# Design review: a nanobody against a Streptomycetaceae adenylate cyclase

Target, adenylate cyclase: MPTETERKYLVSADDPRWRAEVRETRTLRQGYLSPDPACEIRIRVIDDTAAYLTVKGPRDGPTRAEYEYPVPVADALELLGLCGPRVLVKHRHTLPDDWIVDEYAPPHAGLAVAEIEWQGDPATPPPRPPWAGEDITGDRAYSNATLTTSPSP

Starting nanobody, numbered sequentially along the chain: QVQLVESGGGLVQAGDSLRVSCAGSGFTFSSYNLGWFRQAPGKEREFVASIRTSGRTYYADSVRGRFTISRDNAESMMYLQMNSLKPEDTAVYYCAAMLDLRSGYRDSRRYQYWGQGTQVTVSS

In silico complex, binder last:
């Protein structure tokens, strides 16, 4: 069963320490056909060049089943329409050493979240950069599904 | 039109080396994680190796230390150097690409683009 191991951290959107390291930026448009944490279904379109359908199962401790399939971009755009208001836009900045920083568009402007995903022992995350702030891993207030229906925390 | 085209497959003897190549076109090659998968007759397609946009590499345990993946973004090429080949390495080798968004490099279902495959046959 495919699973993910990751950590998420708040970062300052204006912090030059991570901004100076950005290698590439992509625009992610995503919506939720189901926001239910027991069966989350997400559509994501990246720069109008690729799209994915993602299904996530319920969380069992640090693990969560995750199934992710590429879909045609045209189909994904139609499926985003079915998500209704449960949509958001963020700009994903790719940094060295597999770090990313997601910078959210309105209505969540000012929110920036760093993420790292790794293989191996979940108890041994990659070293935290000095610009990575509060660890918000697993905090539902910062889940993307929750952000589509609530103000940012 | 996106294309991935493998080349360099062939028949070799156990212990030999072989290099297979993958040429990409129709997309921004440097923005993609790249991978090699293989499928032997009657078996499921399996992960061999991947290389991220950062240059970080991953290998299946069965090939670690024998195979080396590399990429040349300027030429839009990916390579798999296969040393100390064994009959068990006999398969069709496929190159594949996915956007560099997350881990998942082992999961063939996440790869968006696929080549047609090149046959590698290792005789004993």
């Amino acid at each position: 069963m495919p699973t993910e191991t990751e950590r998420k951290y708040l970062v300052s959107a204006d912090d030059p320490r991570w901004r100076a390291e950005v290698r590439e930026t992509r625009t992610l448009r995503q919506g939720y056909l189901s926001p239910d944490p027991a069966c989350e279904i997400r559509i994501r379109v990246i720069d109008d060049t690729a799209a994915y359908l993602t299904v996530k199962g319920p969380r069992d401790g640090p693990t969560r089943a995750e199934y992710e399939y590429p879909v045609p971009v045209a189909d994904a755009l139609e499926l985003l329409g079915l998500c209704g208001p449960r949509v958001l836009v963020k700009h994903r900045h790719t940094l060295p050493d597999d770090w990313i920083v997601d910078e959210y568009a309105p209505p969540h402007a000012g929110l920036a979240v760093a993420e790292i995903e790794w293989q191996g022992d979940p108890a041994t995350p990659p070293p935290r950069p000095p610009w990575a702030g509060e660890d918000i891993t697993g905090d539902r207030a910062y889940s993307n599904a929750t952000l589509t229906t609530s103000p940012s925390p | 039109q996106v294309q991935l085209v493998e080349s360099g497959g062939g028949l070799v003897q156990a212990g030999d080396s072989l290099r297979v190549s993958c040429a990409g076109s129709g997309f921004t090659f440097s923005s993609y994680n790249l991978g090699w998968f293989r499928q032997a007759p009657g078996k499921e397609r399996e992960f061999v190796a991947s290389i991220r946009t950062s240059g970080r590499t991953y290998y299946a345990d069965s090939v670690r230390g024998r195979f080396t993946i590399s990429r040349d973004n300027a030429e839009s090429m990916m390579y798999l150097q296969m040393n100390s080949l064994k009959p068990e390495d006999t398969a069709v080798y496929y190159c594949a690409a996915m956007l560099d968004l997350r881990s998942g490099y082992r999961d063939s279902r996440r790869y968006q683009y696929w080549g047609q495959g090149t046959q590698v046959t290792v005789s004993s």

All structures and outcomes here are computed predictions, not laboratory measurements.

## 1. Position 106

The first variant replaces R with D at position 106, a CDR3 residue with no steady target contact. The binder is predicted to bind about as tightly, so the running best stands. D106 makes no lasting contact either, which probably explains the indifference.

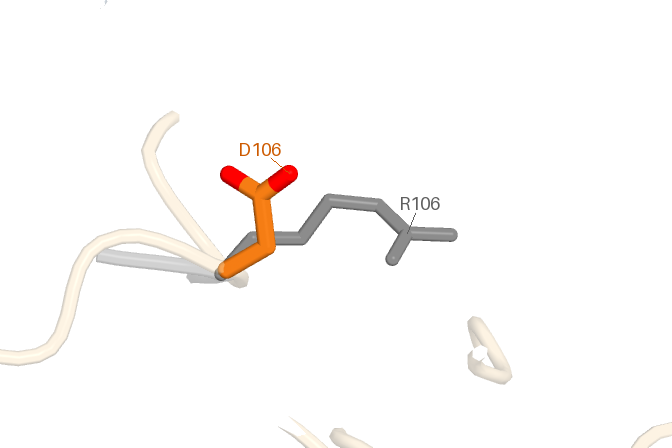
R to D at position 106, with no target residue near enough to draw; close-ups show old side chains gray, new ones orange and target residues blue. These views use one predicted model apiece and draw its polar contacts as dashes; a bond that most other predictions lack is treated as absent in the text.

## 2. Position 102

Next is R to Q at position 102 in CDR3. The arginine forms salt bridges with target E4, E6, E115 and E117, despite nearby R44, K56 and R92. The replacement disfavors predicted binding and is dropped. The variant cannot be placed reliably, plausibly because this acidic cluster needs a positive partner.

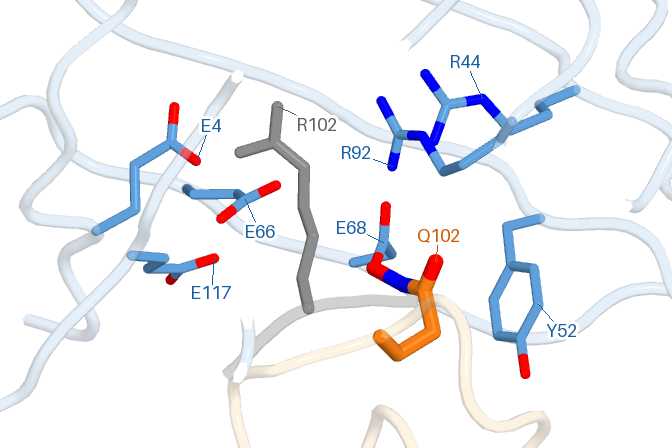
R to Q at position 102, with target residues including E4, R44, R92 and E117.

## 3. Position 56

In CDR2, R to Y at position 56 replaces a salt-bridge partner of target D98. The variant loses predicted affinity and is set aside. Its binding geometry is uncertain, but tyrosine cannot supply the charge pairing.

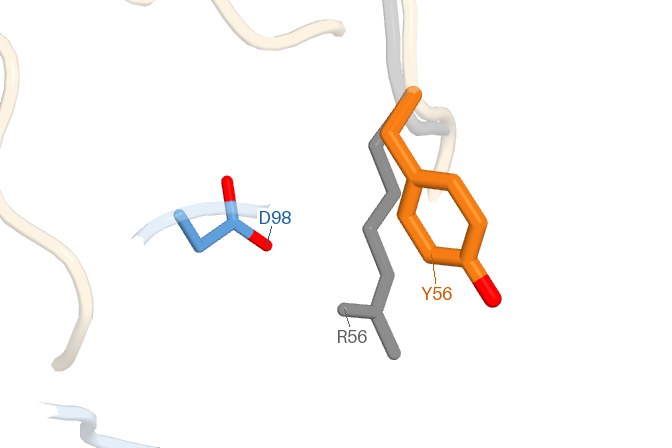
R to Y at position 56 beside target D98, with the variant overlaid on the earlier pose.

## 4. Position 54

S to R at position 54 enlarges a CDR2 residue that only grazes target R23. The replacement is computed to be unfavorable to binding and is not kept. No dependable pose emerges; repulsion from R23 is one possible cause.

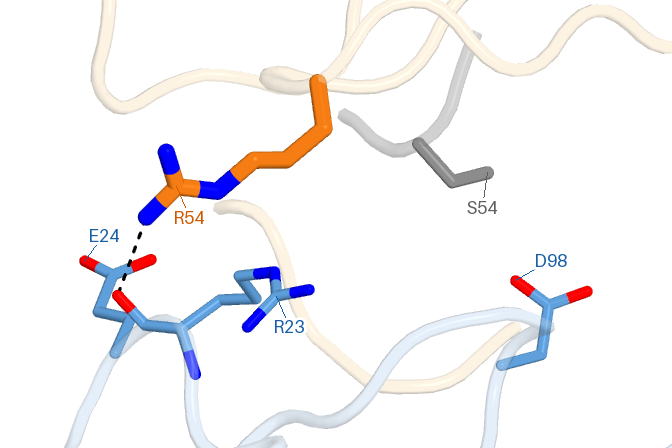
S to R at position 54, near target R23, E24 and D98.

## 5. Position 98

M to A at position 98 trims a CDR3 side chain in marginal contact with target Y52. The binder is predicted to bind far more tightly, and this becomes the running best.

A98 is just as marginal, and the differences lie elsewhere. Binder R56 and Y58 gain contacts with target D98, and binder L99 reaches T49. Binder S31, L101 and R102 lose contacts with target E24, I46 and E4, respectively. Removing bulk may let the loops settle better.

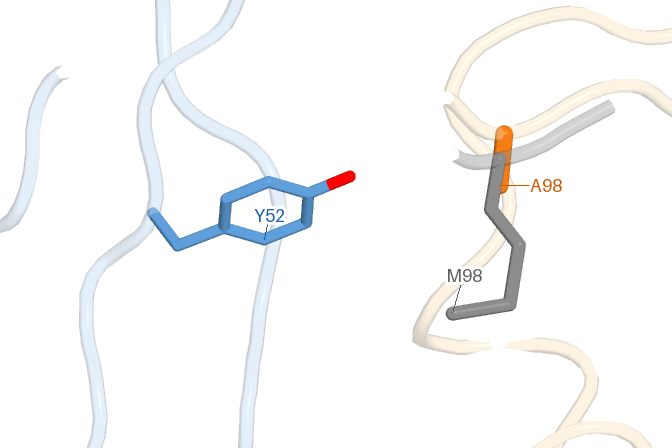
M to A at position 98, beside target Y52.

## 6. Positions 103 and 112

This variant combines S to R at position 103 with Q to L at position 112, both in CDR3. S103 hydrogen-bonds to target E117 and Q119 and lies against W118. Q112 hydrogen-bonds to target Y52 and rests on P70.

The pair strongly disfavors predicted binding and is dropped. No credible pose results. Arginine may crowd the serine's site, and leucine cannot make a side-chain hydrogen bond, but their effects cannot be separated.

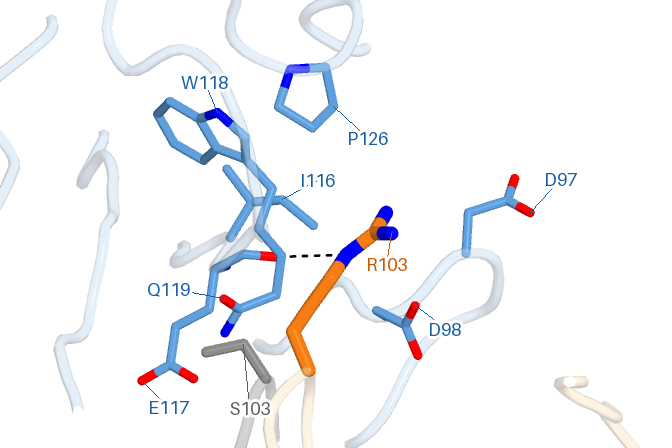
S to R at position 103, with target residues including E117, W118 and Q119.

## 7. Positions 99 and 106

L to A at position 99 accompanies R to D at position 106. In CDR3, L99 sits against target R26, I46, T49 and A50, while R106 has no steady partner. The variant gains predicted affinity, and both replacements enter the running best.

The A99 backbone hydrogen-bonds to target R26 and Y52. Binder D106 and Y105 bond to target Q119, while binder D100 loses contact with I46. A smaller residue at 99 may let the backbone approach, though this variant alone cannot assign credit.

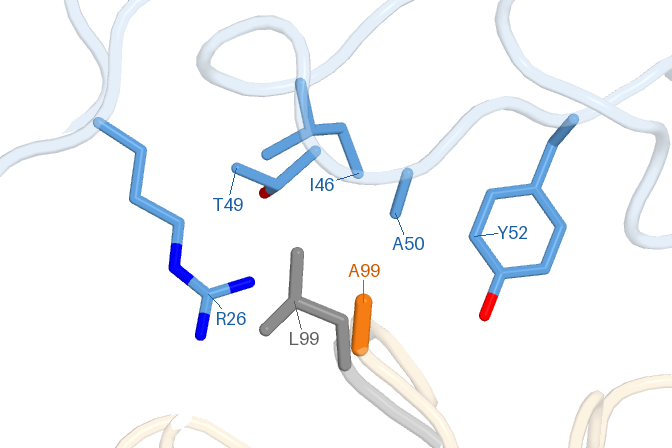
L to A at position 99, among target R26, I46, T49, A50 and Y52.

## 8. Position 99

A to L at position 99 restores leucine while keeping D106. The alanine binds target R26 and Y52 through its backbone. The reversal is predicted to be unfavorable to binding, so A99 stays.

Leucine again touches target R26, I46 and A50, but the backbone bonds disappear. This isolates a benefit from alanine and suggests that those bonds are worth more than added hydrophobic contact.

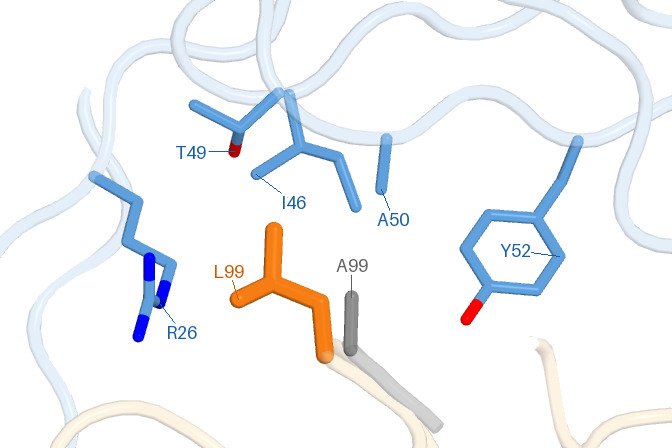
A to L at position 99, with target R26, I46, T49, A50 and Y52.

## 9. Position 110

R to Y at position 110 replaces a CDR3 residue that forms salt bridges with target E66 and E68 and a backbone hydrogen bond with Y52. The binder is expected to bind far less tightly, and R110 stays. The variant has no trustworthy pose; losing the charge opposite the glutamates is the likely cause.

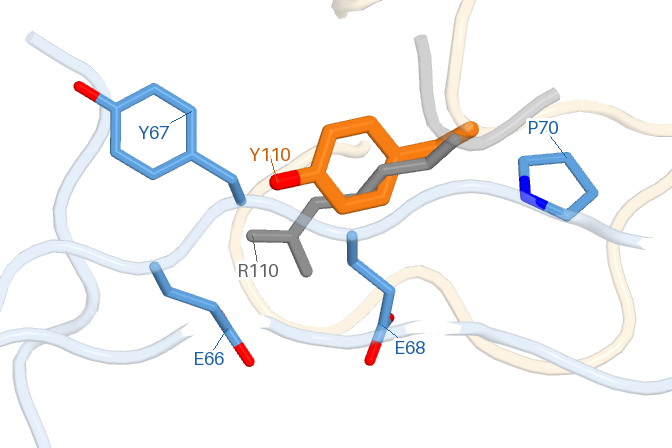
R to Y at position 110, near target E66, Y67, E68 and P70.

## 10. Position 100

Next is D to Y at position 100 in CDR3. The aspartate rests against target Y52, bonds to it through the backbone, and lies near the like-charged E68. The replacement strongly disfavors predicted binding and is discarded.

Y100 keeps the backbone bond, touches target I46 and hydrogen-bonds to R92. However, binder A99, S103 and Y105 lose contacts with target Y52, W118 and Q119, respectively. The ring probably displaces the surrounding loop.

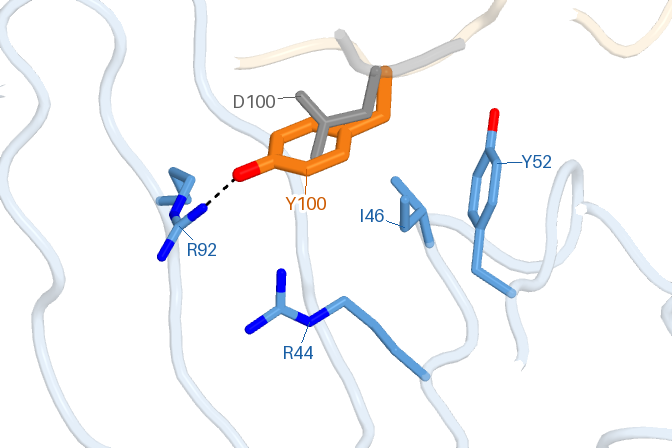
D to Y at position 100, among target R44, I46, Y52 and R92.

## 11. Position 32

Y to Q at position 32 changes a CDR1 residue that brushes target T49 and A50. The variant loses predicted affinity and is not kept. Q32 has no steady partner, though such light contacts do not clearly explain the loss.

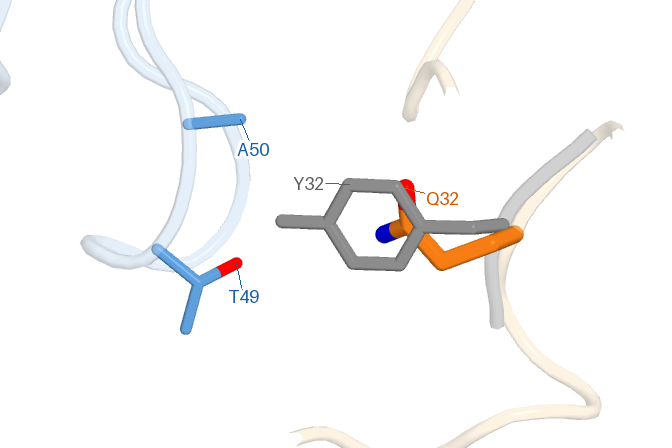
Y to Q at position 32, near target T49 and A50.

## 12. Position 100

D to E at position 100 lengthens the acid lying against target Y52 and near E68. The replacement is predicted to be favorable to binding and joins the running best.

E100 retains the Y52 contacts, touches target I46 and forms salt bridges with R44 and R92. The extra methylene apparently carries the charge to these arginines and away from E68, without tyrosine's bulk.

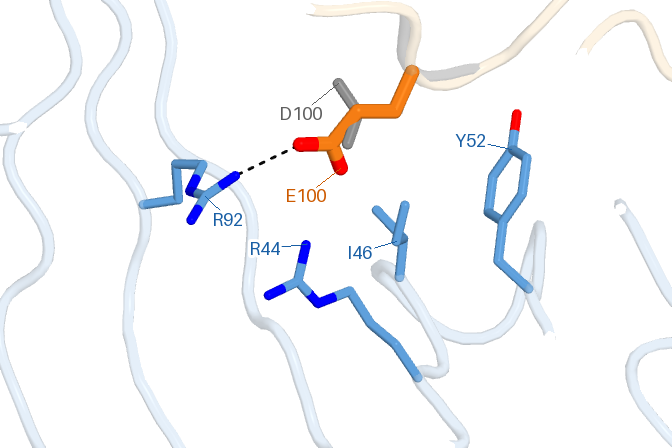
D to E at position 100, with target R44, I46, Y52 and R92.

## 13. Position 110

R to Y at position 110 returns, now alongside E100. The arginine still pairs with target E66 and E68. The binder is again predicted to bind far less tightly, and R110 remains.

Y110 hydrogen-bonds to target E66 and Y52 and leans on E68, while binder R109 loses P2 and Y69. Despite some new contacts elsewhere, neutral hydrogen bonds seem a poor substitute for these salt bridges.

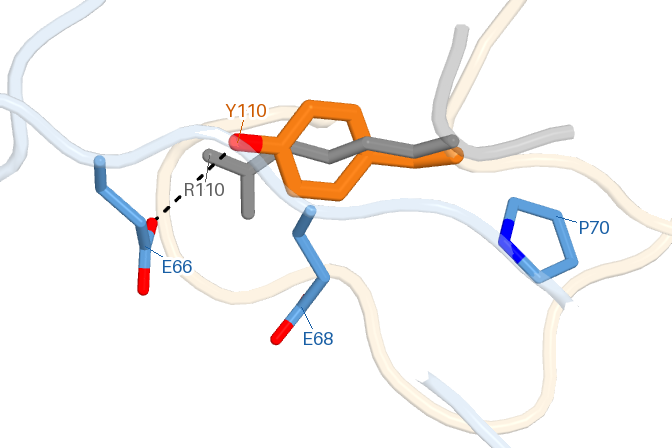
R to Y at position 110, beside target E66, E68 and P70.

## 14. Positions 53 and 100

T to K at position 53 in CDR2 comes with E to Q at position 100. T53 hydrogen-bonds to target E24, and E100 pairs with target R44 and R92. Together they strongly disfavor predicted binding, and neither is kept.

K53 forms a salt bridge with target E24 and contacts T94, but approaches the positive R26. Q100 trades its salt bridges for hydrogen bonds to target R44 and E68. Repulsion, lost charge pairing or both could be responsible.

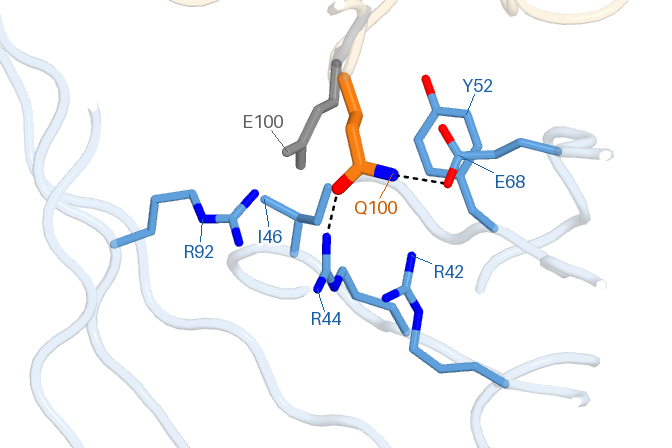
E to Q at position 100, with target residues including R44, Y52, E68 and R92.

## 15. Position 52

R to N at position 52 replaces another CDR2 salt-bridge partner of target D98. The variant loses much of its predicted affinity and is dropped.

N52 still hydrogen-bonds to D98, but binder T53 and Y58 lose their bonds to target E24 and D98. Arginine's charge and reach probably help hold CDR2 in place.

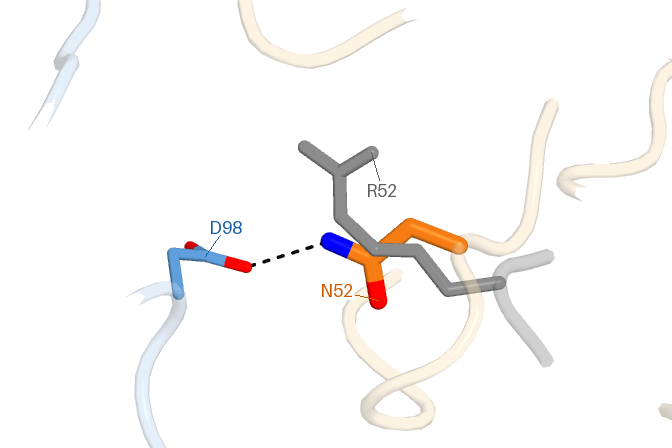
R to N at position 52, facing target D98.

## 16. Position 99

A to E at position 99 puts an acid where the binder backbone bonds to target R26 and Y52. The replacement is computed to be very unfavorable to binding, so A99 stays.

E99 gains a salt bridge with target R26 and contacts T49 and A50, but forfeits the backbone bonds. As with leucine, a larger side chain seems to hold the loop away.

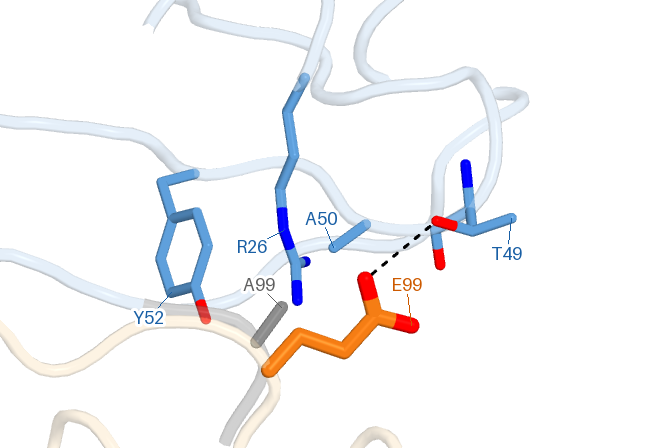
A to E at position 99, among target R26, T49, A50 and Y52.

## 17. Positions 52 and 109

R to Q at position 52 is paired with R to S at position 109 in CDR3. R52 forms a salt bridge with target D98, and R109 lies against target P2 and Y69. The binder is predicted to bind far less tightly, and both replacements are dropped.

Q52 hardly reaches D98, and S109 keeps only Y69. The lost salt bridge is a plausible cause, given the asparagine result, but position 109 may also contribute.

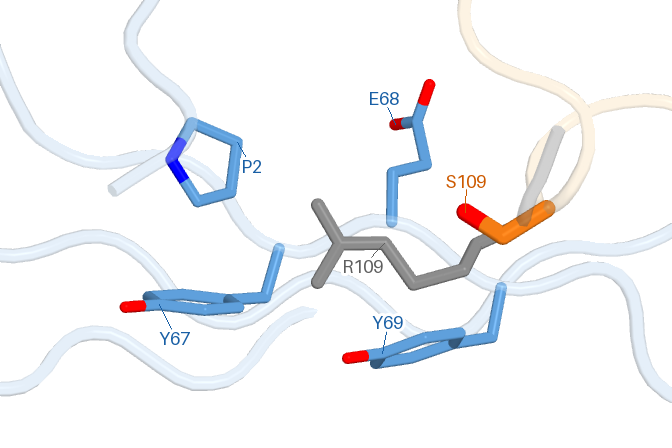
R to S at position 109, near target P2, Y67, E68 and Y69.

## The best design

Variant 12 is the best overall, with a confidently modelled interface and far better predicted binding than the start. It carries M to A at position 98, L to A at 99, D to E at 100 and R to D at 106.

Final sequence: QVQLVESGGGLVQAGDSLRVSCAGSGFTFSSYNLGWFRQAPGKEREFVASIRTSGRTYYADSVRGRFTISRDNAESMMYLQMNSLKPEDTAVYYCAAAAELRSGYDDSRRYQYWGQGTQVTVSS

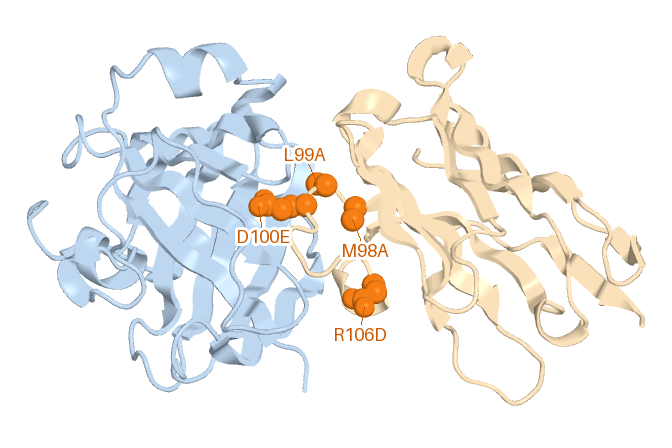
The final complex, with the target pale blue, the binder pale orange and side chains that differ from the start as orange spheres.

## What this target wants

The predictions favor arginines facing the target's acidic sites: binder R52 and R56 at D98, R102 at E115 and E117, and R110 at E66 and E68. Every neutral replacement tried at these positions lowers predicted binding.

In CDR3, they favor alanine at 98 and 99, the latter allowing backbone bonds to target R26 and Y52. Position 100 does best with glutamate, which reaches target R44 and R92. Binder S103, Y105 and D106 add polar contacts around target E117 and Q119, although their individual value is not established.

The predictions argue against larger side chains at 98 and 99, tyrosine at 100, arginine at 54 and glutamine at 32. New side-chain contacts appear to be a poor trade when they cost backbone hydrogen bonds or existing salt bridges.